Interviewer: The target is PurS, a bacterial subunit of phosphoribosylformylglycinamidine synthase, which works in purine synthesis; the chain may be one domain of it. Target sequence: MKARVEVMLKAGVLDPQGEAVRAALGSLGFAGVNGVRQGKVIELDLAETDAASAEATVRQMCEKLLANTVIESYRISLS
The binder is a nanobody of 125 residues, numbered straight along the chain. Starting sequence: EVQLVESGGGLVEAGGSLRLSCVASGLTFSLYTMAWFRQVPGQEREFVSHIRSTTGTKYYADSVKGRFTISRDNAKNAMYLQMNELKPDDTAVYYCAATRYILNEVDVPEEYEFWGQGTQVTVSS

In silico complex, binder last:
Amino acid sequence: MKARVEVMLKAGVLDPQGEAVRAALGSLGFAGVNGVRQGKVIELDLAETDAASAEATVRQMCEKLLANTVIESYRISLS
Amino acid sequence: EVQLVESGGGLVEAGGSLRLSCVASGLTFSLYTMAWFRQVPGQEREFVSHIRSTTGTKYYADSVKGRFTISRDNAKNAMYLQMNELKPDDTAVYYCAATRYILNEVDVPEEYEFWGQGTQVTVSS
Repeated sequence: MKARVEVMLKAGVLDPQGEAVRAALGSLGFAGVNGVRQGKVIELDLAETDAASAEATVRQMCEKLLANTVIESYRISLS
Repeated sequence: EVQLVESGGGLVEAGGSLRLSCVASGLTFSLYTMAWFRQVPGQEREFVSHIRSTTGTKYYADSVKGRFTISRDNAKNAMYLQMNELKPDDTAVYYCAATRYILNEVDVPEEYEFWGQGTQVTVSS
């Protein structure tokens, strides 16, 4: 089965890369951009076919590697 | 179209019990994470309880733990909140919420995709 993991910084966490993008957009003439926040999407192709087992495993992958849960949140969809 | 409809609210004396129901159409509960939130007018929505779609794992806000029980019946496409030992502070509009995502932040209202219109619970002293 497939898992789609979306990782974003938590609300209130500083995003230096997002701020750099905001500034660059201003330099290119896009003056109305008041903020930028970036995230990542990770798509996993899993051998597992049981949804409950896949959820547990993918949650562990997020906690151990795919996200820094101190400063990032994640959400998972299984297909 | 996804619709969530809450029912079972009403007026009850302190120490009493109510059972809220949330019935869904346009989605299959076994694929969705479901939650209860509540709101007092002029305040932010407060997390009450959540149940995961796949595992059935249950989470409760500290303020209701031990008094409220979340459950679901996938055959009826329904979720329930059994509220015991009700207090005046439990007075609020109670909302059913749903998302297809498995969340690590289950108590954040912005993470939920679908919402019911709410049912009023009033606890008199």
How does it sit?

Designer: Two of its loops do the work, CDR2 and CDR3. CDR2 lies by a target helix: binder Arg52 forms a salt bridge with target Glu55 but sits near the like-charged target Arg59, while Thr54 touches target Ala51 and hydrogen-bonds to Glu55. CDR3 runs along a target strand. There, binder Tyr101 contacts target Arg75 and Ser77, Ile102 reaches target Glu55, Arg59, Ile76 and Leu78 and pairs backbone to backbone with Ile76, and Asn104 and Glu105 meet the stretch around target Ser73. Every statement about binding here rests on a predicted score for the interface, and the structures are modelled too; nothing is measured.

Interviewer: The first mutant carries two CDR3 replacements, p.Asn104Ser and p.Glu105Leu. What happens?

Designer: Predicted affinity rises, and this mutant becomes the running best. Asn104 touched target Ser73 and Tyr74, its side chain bonding to Tyr74's backbone. Ser104 keeps that bond and adds a backbone-to-backbone one. Leu105 still touches Ser73 but gives up Glu105's contact with target Lys10. Perhaps the smaller serine lets the backbones pair, though the two replacements aren't separated here.

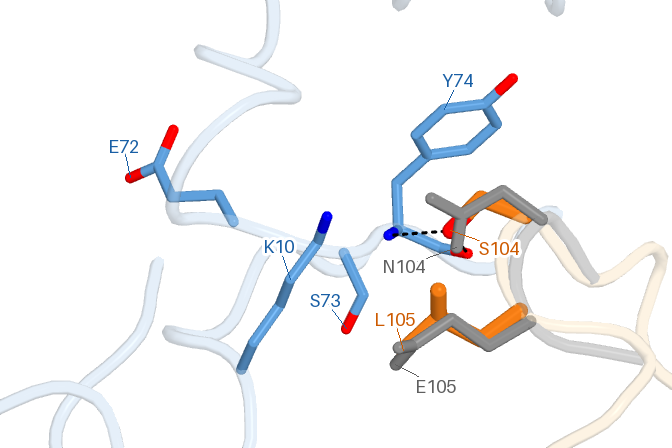
Close-up of p.Asn104Ser and p.Glu105Leu near target Lys10, Glu72, Ser73 and Tyr74, with the old side chains gray, the new ones orange and the target's residues blue. Only one of the repeated predictions is pictured each time, with dashes for its possible hydrogen bonds; some don't hold up in repeat predictions, and the text doesn't count them.

Interviewer: Next, four CDR3 replacements together: p.Tyr101Trp, p.Ile102Val, p.Ser104Asp and p.Leu105Arg?

Designer: The combination is predicted to be severely damaging, so the running best stays. The model finds no trustworthy placement for it, which leaves no new contacts to read. At stake were Tyr101's hold on target Arg75 and Ser77, Ile102's contacts around Ile76, and the bonds from Ser104 to Tyr74. Which replacement does the harm can't be told.

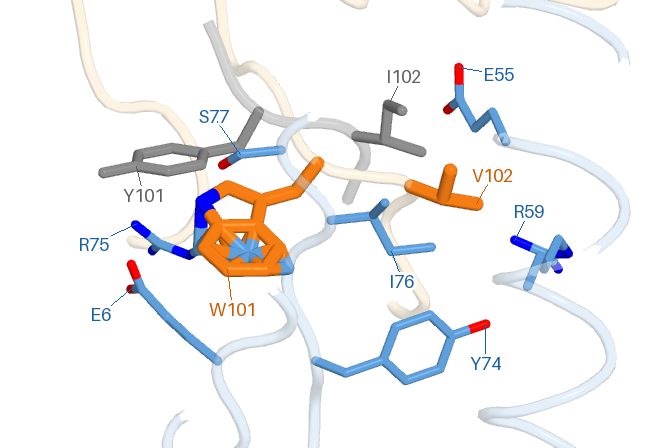
Close-up of p.Tyr101Trp and p.Ile102Val near target Glu6, Glu55, Arg59, Tyr74, Arg75, Ile76 and Ser77.

Interviewer: And p.Tyr101Leu with p.Ser104Gly, also in CDR3?

Designer: By the model, this mutant is far less likely to bind, and it is not carried forward. Again the pose is too uncertain to compare. Leucine has no aromatic ring to offer target Arg75, and glycine has no side chain to bond with Tyr74's backbone, so either loss could plausibly contribute.

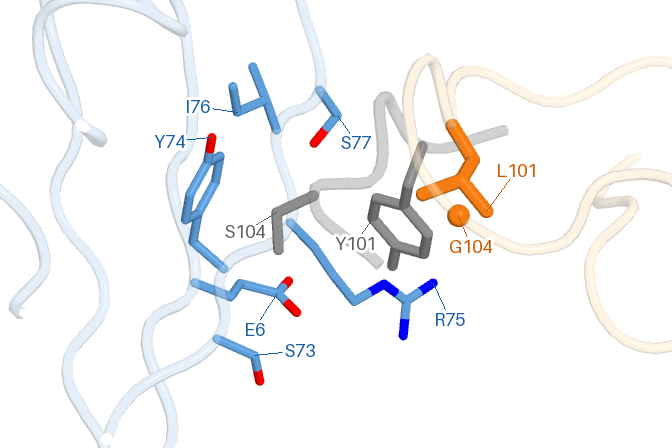
Close-up of p.Tyr101Leu and p.Ser104Gly near target Glu6, Ser73, Tyr74, Arg75, Ile76 and Ser77.

Interviewer: Then p.Arg52Tyr and p.Tyr59Asp in CDR2, with p.Ser104Gln and p.Glu111Val in CDR3?

Designer: Predicted affinity falls steeply; the running best is unchanged. Arg52 had its salt bridge with target Glu55, and an uncharged tyrosine cannot replace that. Ser104 had its bonds to Tyr74, whereas Tyr59 and Glu111 made only glancing contact with target Arg59 and Arg75. With no dependable pose, the blame can't be divided.

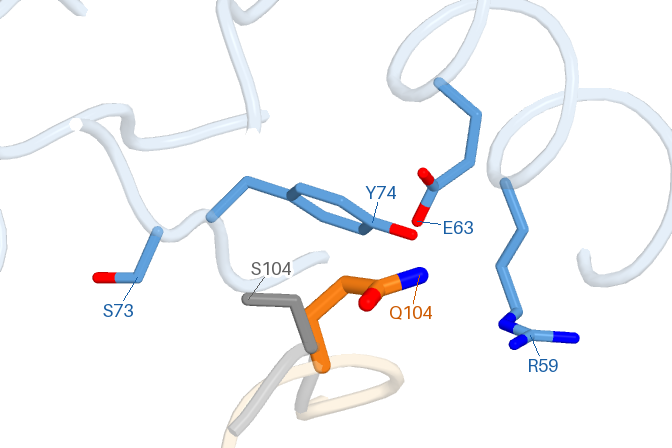
Close-up of p.Ser104Gln, laid onto the earlier design's pose, near target Arg59, Glu63, Ser73 and Tyr74.

Interviewer: How about p.Thr55Gly in CDR2 with p.Tyr101Phe in CDR3?

Designer: That pair is predicted to be tolerated, with affinity about level, so the running best stays. Phe101 keeps the contacts with target Arg75 and Ser77 that Tyr101 had. Gly55 loses only a marginal touch on target Ala52 and Glu55. The ring seems to matter more than the tyrosine's hydroxyl, which made no listed hydrogen bond.

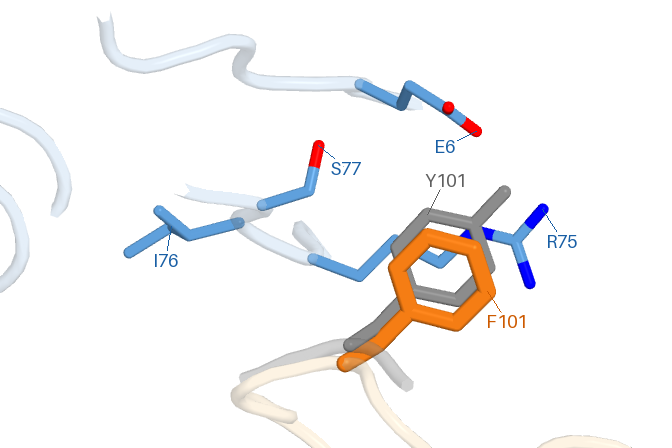
Close-up of p.Tyr101Phe near target Glu6, Arg75, Ile76 and Ser77.

Interviewer: Now p.Arg52Lys, p.Thr54Ile and p.Thr55Ala in CDR2, plus p.Tyr101Trp in CDR3?

Designer: This mutant is predicted to be strongly damaging and is dropped. Lys52 keeps the positive charge, but Ile54 cannot make the side-chain hydrogen bond that Thr54 gave target Glu55, one plausible cost. The modelled pose is unreliable, so the parts played by Ala55 and Trp101 stay open.

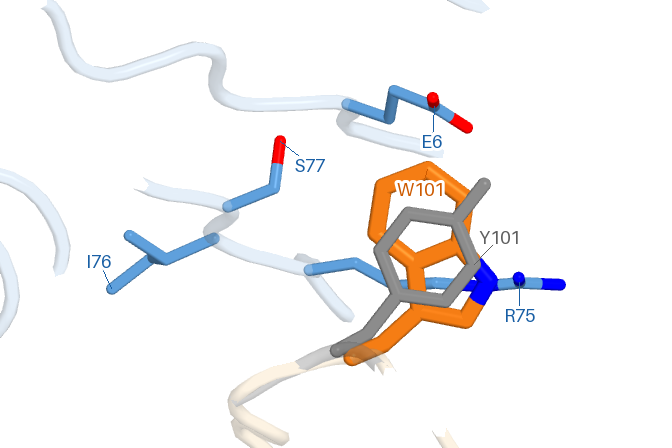
Close-up of p.Tyr101Trp near target Glu6, Arg75, Ile76 and Ser77.

Interviewer: What of p.Leu31Arg in CDR1, p.Lys58Ile in CDR2, and p.Leu105Glu and p.Glu111Asp in CDR3?

Designer: Predicted affinity hardly moves, and the running best holds. Positions 31 and 58 have no steady contact with the target before or after. Glu105 regains target Lys10, an opposite charge, while still touching Ser73; Asp111 loses a faint contact with target Arg75. Most of these changes lie at the margins, which may be why so little shifts.

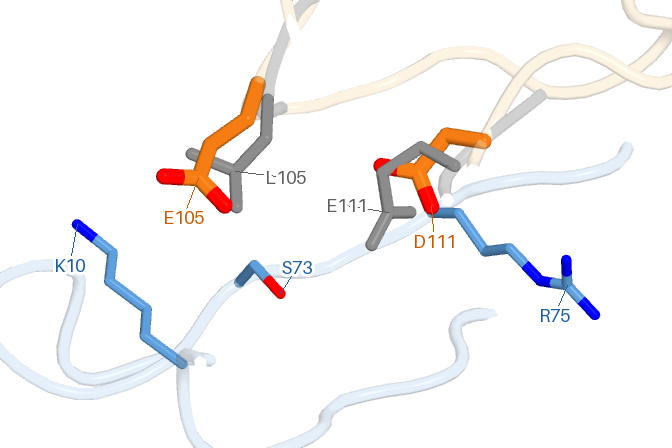
Close-up of p.Leu105Glu and p.Glu111Asp near target Lys10, Ser73 and Arg75.

Interviewer: Next come p.Leu31Lys in CDR1, p.Arg52Ser and p.Thr57Gly in CDR2, and p.Tyr101Phe in CDR3?

Designer: This one is more likely to bind, by the model, and becomes the running best. Ser52 swaps the salt bridge with target Glu55 for a hydrogen bond, and removes a positive charge from beside target Arg59, a plausible benefit. Phe101 now touches only Arg75. Elsewhere, Leu103's backbone gains a bond to Arg59, while Ile102 loses its contact there. Lys31 and Gly57 make no steady contact, and the gain belongs to the set.

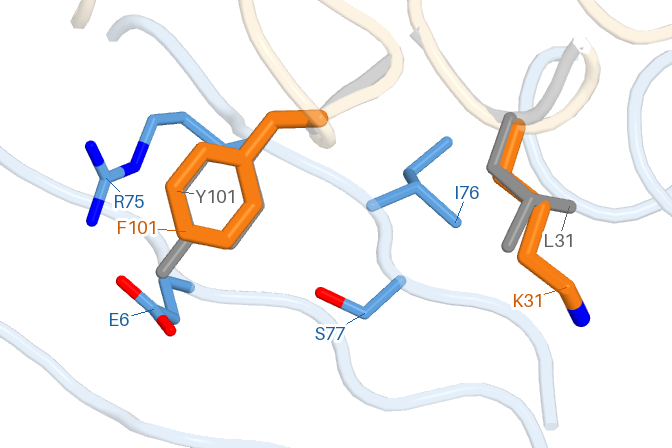
Close-up of p.Tyr101Phe and p.Leu31Lys near target Glu6, Arg75, Ile76 and Ser77.

Interviewer: And p.Thr54Glu in CDR2 with p.Ser104Tyr in CDR3?

Designer: Predicted affinity decreases, so neither replacement is kept. Glu54 loses Thr54's contacts with target Ala51 and Glu55; like charges at 54 and 55 probably repel. Tyr104 touches target Thr69, Ser73 and Tyr74 and keeps the backbone pairing, but not the side-chain bond to Tyr74's backbone. Binder Tyr59 also gains target Arg59, so added contact doesn't rescue the pair.

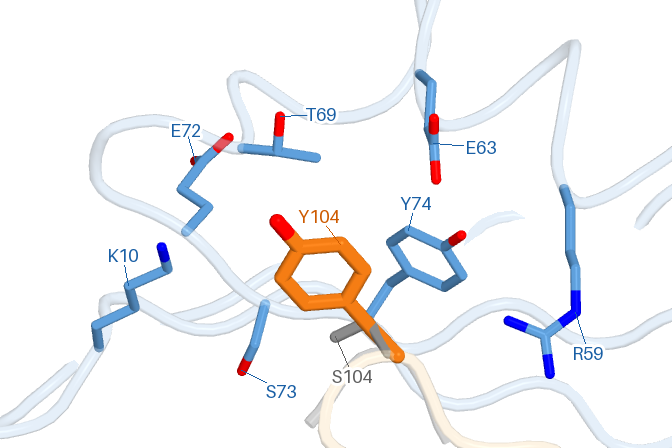
Close-up of p.Ser104Tyr near target Lys10, Arg59, Glu63, Thr69, Glu72, Ser73 and Tyr74.

Interviewer: Then p.Ser52Thr in CDR2, with p.Ile102Thr, p.Leu103Glu and p.Ser104Pro in CDR3?

Designer: The model rates this mutant far less likely to bind, and the running best remains. Proline has no backbone NH to give, and Thr102 is more polar than the isoleucine that touched target Glu55, Ile76 and Leu78. Either could hurt, but no firm pose emerges to show it, and four replacements are mixed.

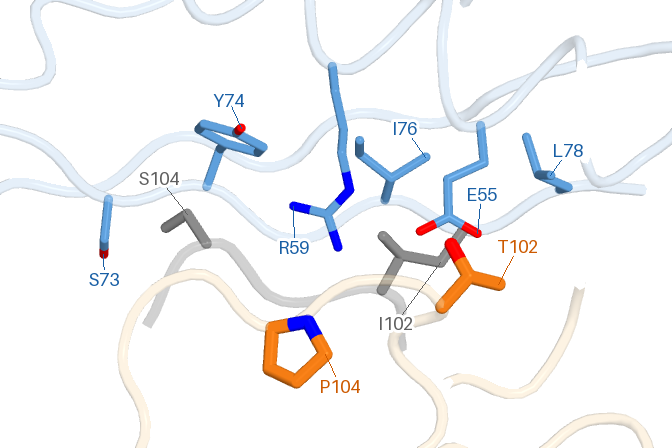
Close-up of p.Ile102Thr and p.Ser104Pro, laid onto the earlier design's pose, near target Glu55, Arg59, Ser73, Tyr74, Ile76 and Leu78.

Interviewer: What about p.Ser52Ile in CDR2 with p.Phe101Leu, p.Ile102Leu and p.Leu103Ile in CDR3?

Designer: Heavily damaging, by prediction, and set aside. Ile52 cannot make Ser52's side-chain hydrogen bond to target Glu55, and Leu101 gives up the ring that lay on Arg75. Ile102 and Leu103 merely trade shapes with similar greasy side chains. The pose is too doubtful to say which change counts.

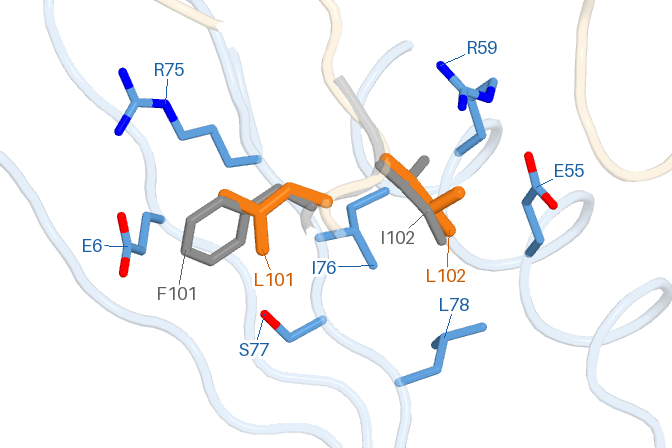
Close-up of p.Ile102Leu and p.Phe101Leu near target Glu6, Glu55, Arg59, Arg75, Ile76, Ser77 and Leu78.

Interviewer: Now p.Gly56Val in CDR2 and p.Phe101Trp in CDR3?

Designer: Predicted affinity increases by a large margin, and this mutant is the new running best. Gly56 had no steady contact; Val56 touches target Ala52, Glu55 and Ala56. Phe101 met only Arg75, whereas Trp101 spans target Glu6, Arg75, Ile76 and Ser77. More nonpolar surface on both loops is the likely reason, shared between them. Tryptophan was in two failed combinations earlier, so its value may depend on its neighbors.

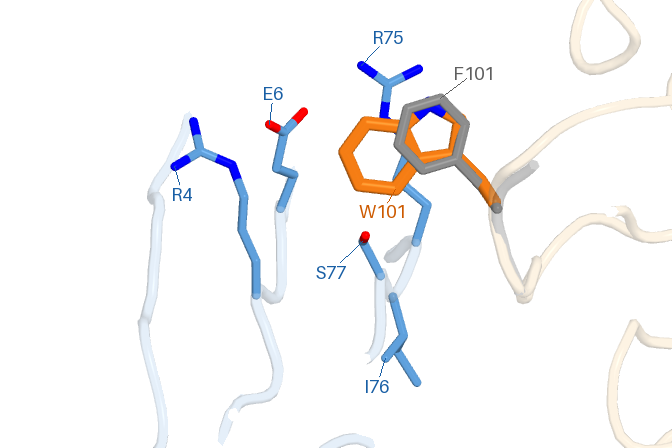
Close-up of p.Phe101Trp near target Arg4, Glu6, Arg75, Ile76 and Ser77.

Interviewer: And p.Lys31His in CDR1 with p.Thr54Asp in CDR2?

Designer: The pair is predicted to be badly damaging, and the running best stands. Thr54 had touched target Ala51, Ala52 and Glu55 and hydrogen-bonded to Glu55; Asp54 holds none of this, probably because two acids repel. Ser52 also loses its bond to Glu55, and Val56 its contacts with Ala52 and Glu55. His31 loses just a slight touch on target Leu78.

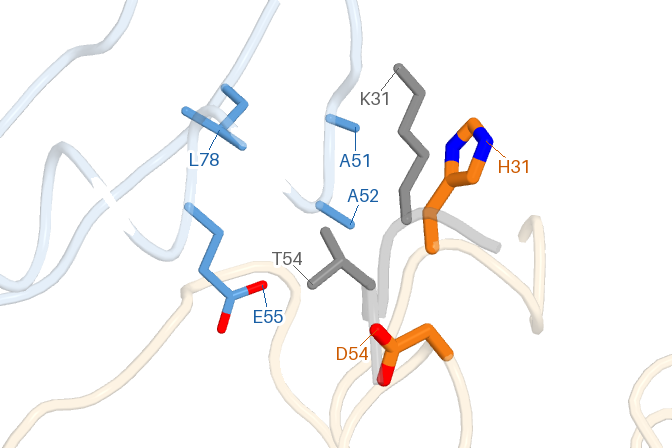
Close-up of p.Thr54Asp and p.Lys31His near target Ala51, Ala52, Glu55 and Leu78.

Interviewer: A milder-looking pair in CDR2, p.Thr54Ser and p.Gly57Ser?

Designer: Predicted affinity falls, though not drastically, and the mutant is not adopted. Ser54 keeps the hydrogen bond to target Glu55 but touches only Ala52, consistent with its missing methyl group. Ser57 loses the backbone bond that Gly57 made to Glu55. Val56 also lets go of Glu55 and Ala56. The two effects can't be separated.

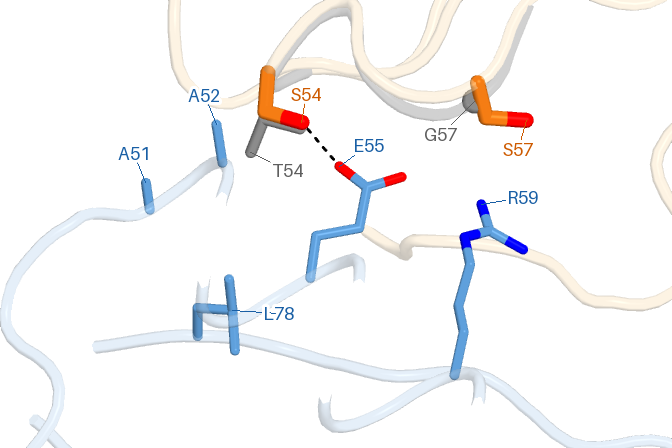
Close-up of p.Thr54Ser and p.Gly57Ser near target Ala51, Ala52, Glu55, Arg59 and Leu78.

Interviewer: Then p.Gly57Asp in CDR2 with p.Ile102Val in CDR3?

Designer: Predicted affinity drops sharply, leaving the running best in place. Asp57 gains a salt bridge with target Arg59 but sits near the like-charged Glu55 and loses the backbone bond there. Val102, one carbon shorter, keeps its pairing with target Ile76 but no longer reaches Leu78. Val56 again loses Glu55 and Ala56. Repulsion at Glu55 may outweigh the new salt bridge.

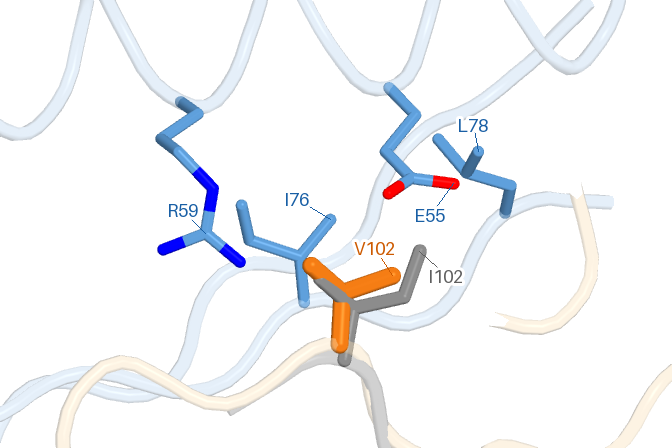
Close-up of p.Ile102Val near target Glu55, Arg59, Ile76 and Leu78.

Interviewer: And p.Val56Leu in CDR2 with p.Trp101Tyr, p.Leu103Ala and p.Ser104Met in CDR3?

Designer: This mutant is far less likely to bind, by the model, and is rejected. Tyr101 offers a smaller ring than the tryptophan that spanned Glu6 to Ser77 on the target, and Met104 cannot make serine's side-chain hydrogen bond to Tyr74's backbone. Those are plausible costs, but the predicted pose is unsettled and can't rank them.

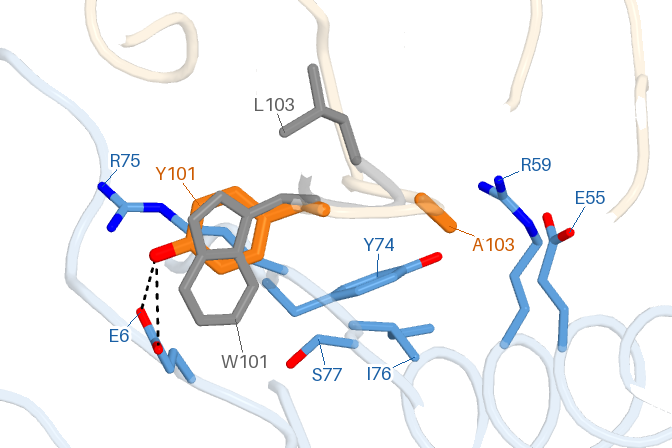
Close-up of p.Trp101Tyr and p.Leu103Ala near target Glu6, Glu55, Arg59, Tyr74, Arg75, Ile76 and Ser77.

Interviewer: Which design ends up best, and what does it carry?

Designer: The mutant with Val56 and Trp101 does, and its predicted affinity is far above the start's. Relative to the start it holds Lys31, Ser52, Val56, Gly57, Trp101, Ser104 and Leu105. Final sequence: EVQLVESGGGLVEAGGSLRLSCVASGLTFSKYTMAWFRQVPGQEREFVSHISSTTVGKYYADSVKGRFTISRDNAKNAMYLQMNELKPDDTAVYYCAATRWILSLVDVPEEYEFWGQGTQVTVSS

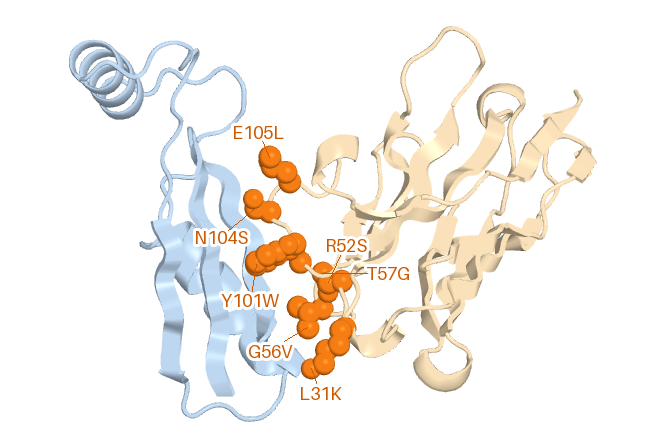
The whole final complex, target pale blue and binder pale orange, with the side chains that differ from the start as orange spheres.

Interviewer: So what does this target want from a binder?

Designer: On the helix side, the predictions favor small, uncharged, hydrogen-bonding side chains facing target Glu55: serine at 52 and threonine at 54. Acids at 54 fare badly in both mutants that have them. Glycine suits 57, where its backbone reaches Glu55, and valine at 56 adds nonpolar contact. On the strand side, they favor an aromatic residue at 101, with tryptophan best in the final setting, although it also appears in failed combinations. Isoleucine at 102 touches target Ile76 and Leu78, and no mutant that changes it improves. Serine at 104 bonds to Tyr74 through both side chain and backbone, and none of its six substitutes is in a mutant that gains. Position 105 looks permissive: leucine and glutamate score alike, though other changes came along. What to avoid, then, is new negative charge beside Glu55, loss of the ring at 101, and disturbance of 102 or 104. Most of these lessons come from combined replacements, so they are leanings to test one change at a time.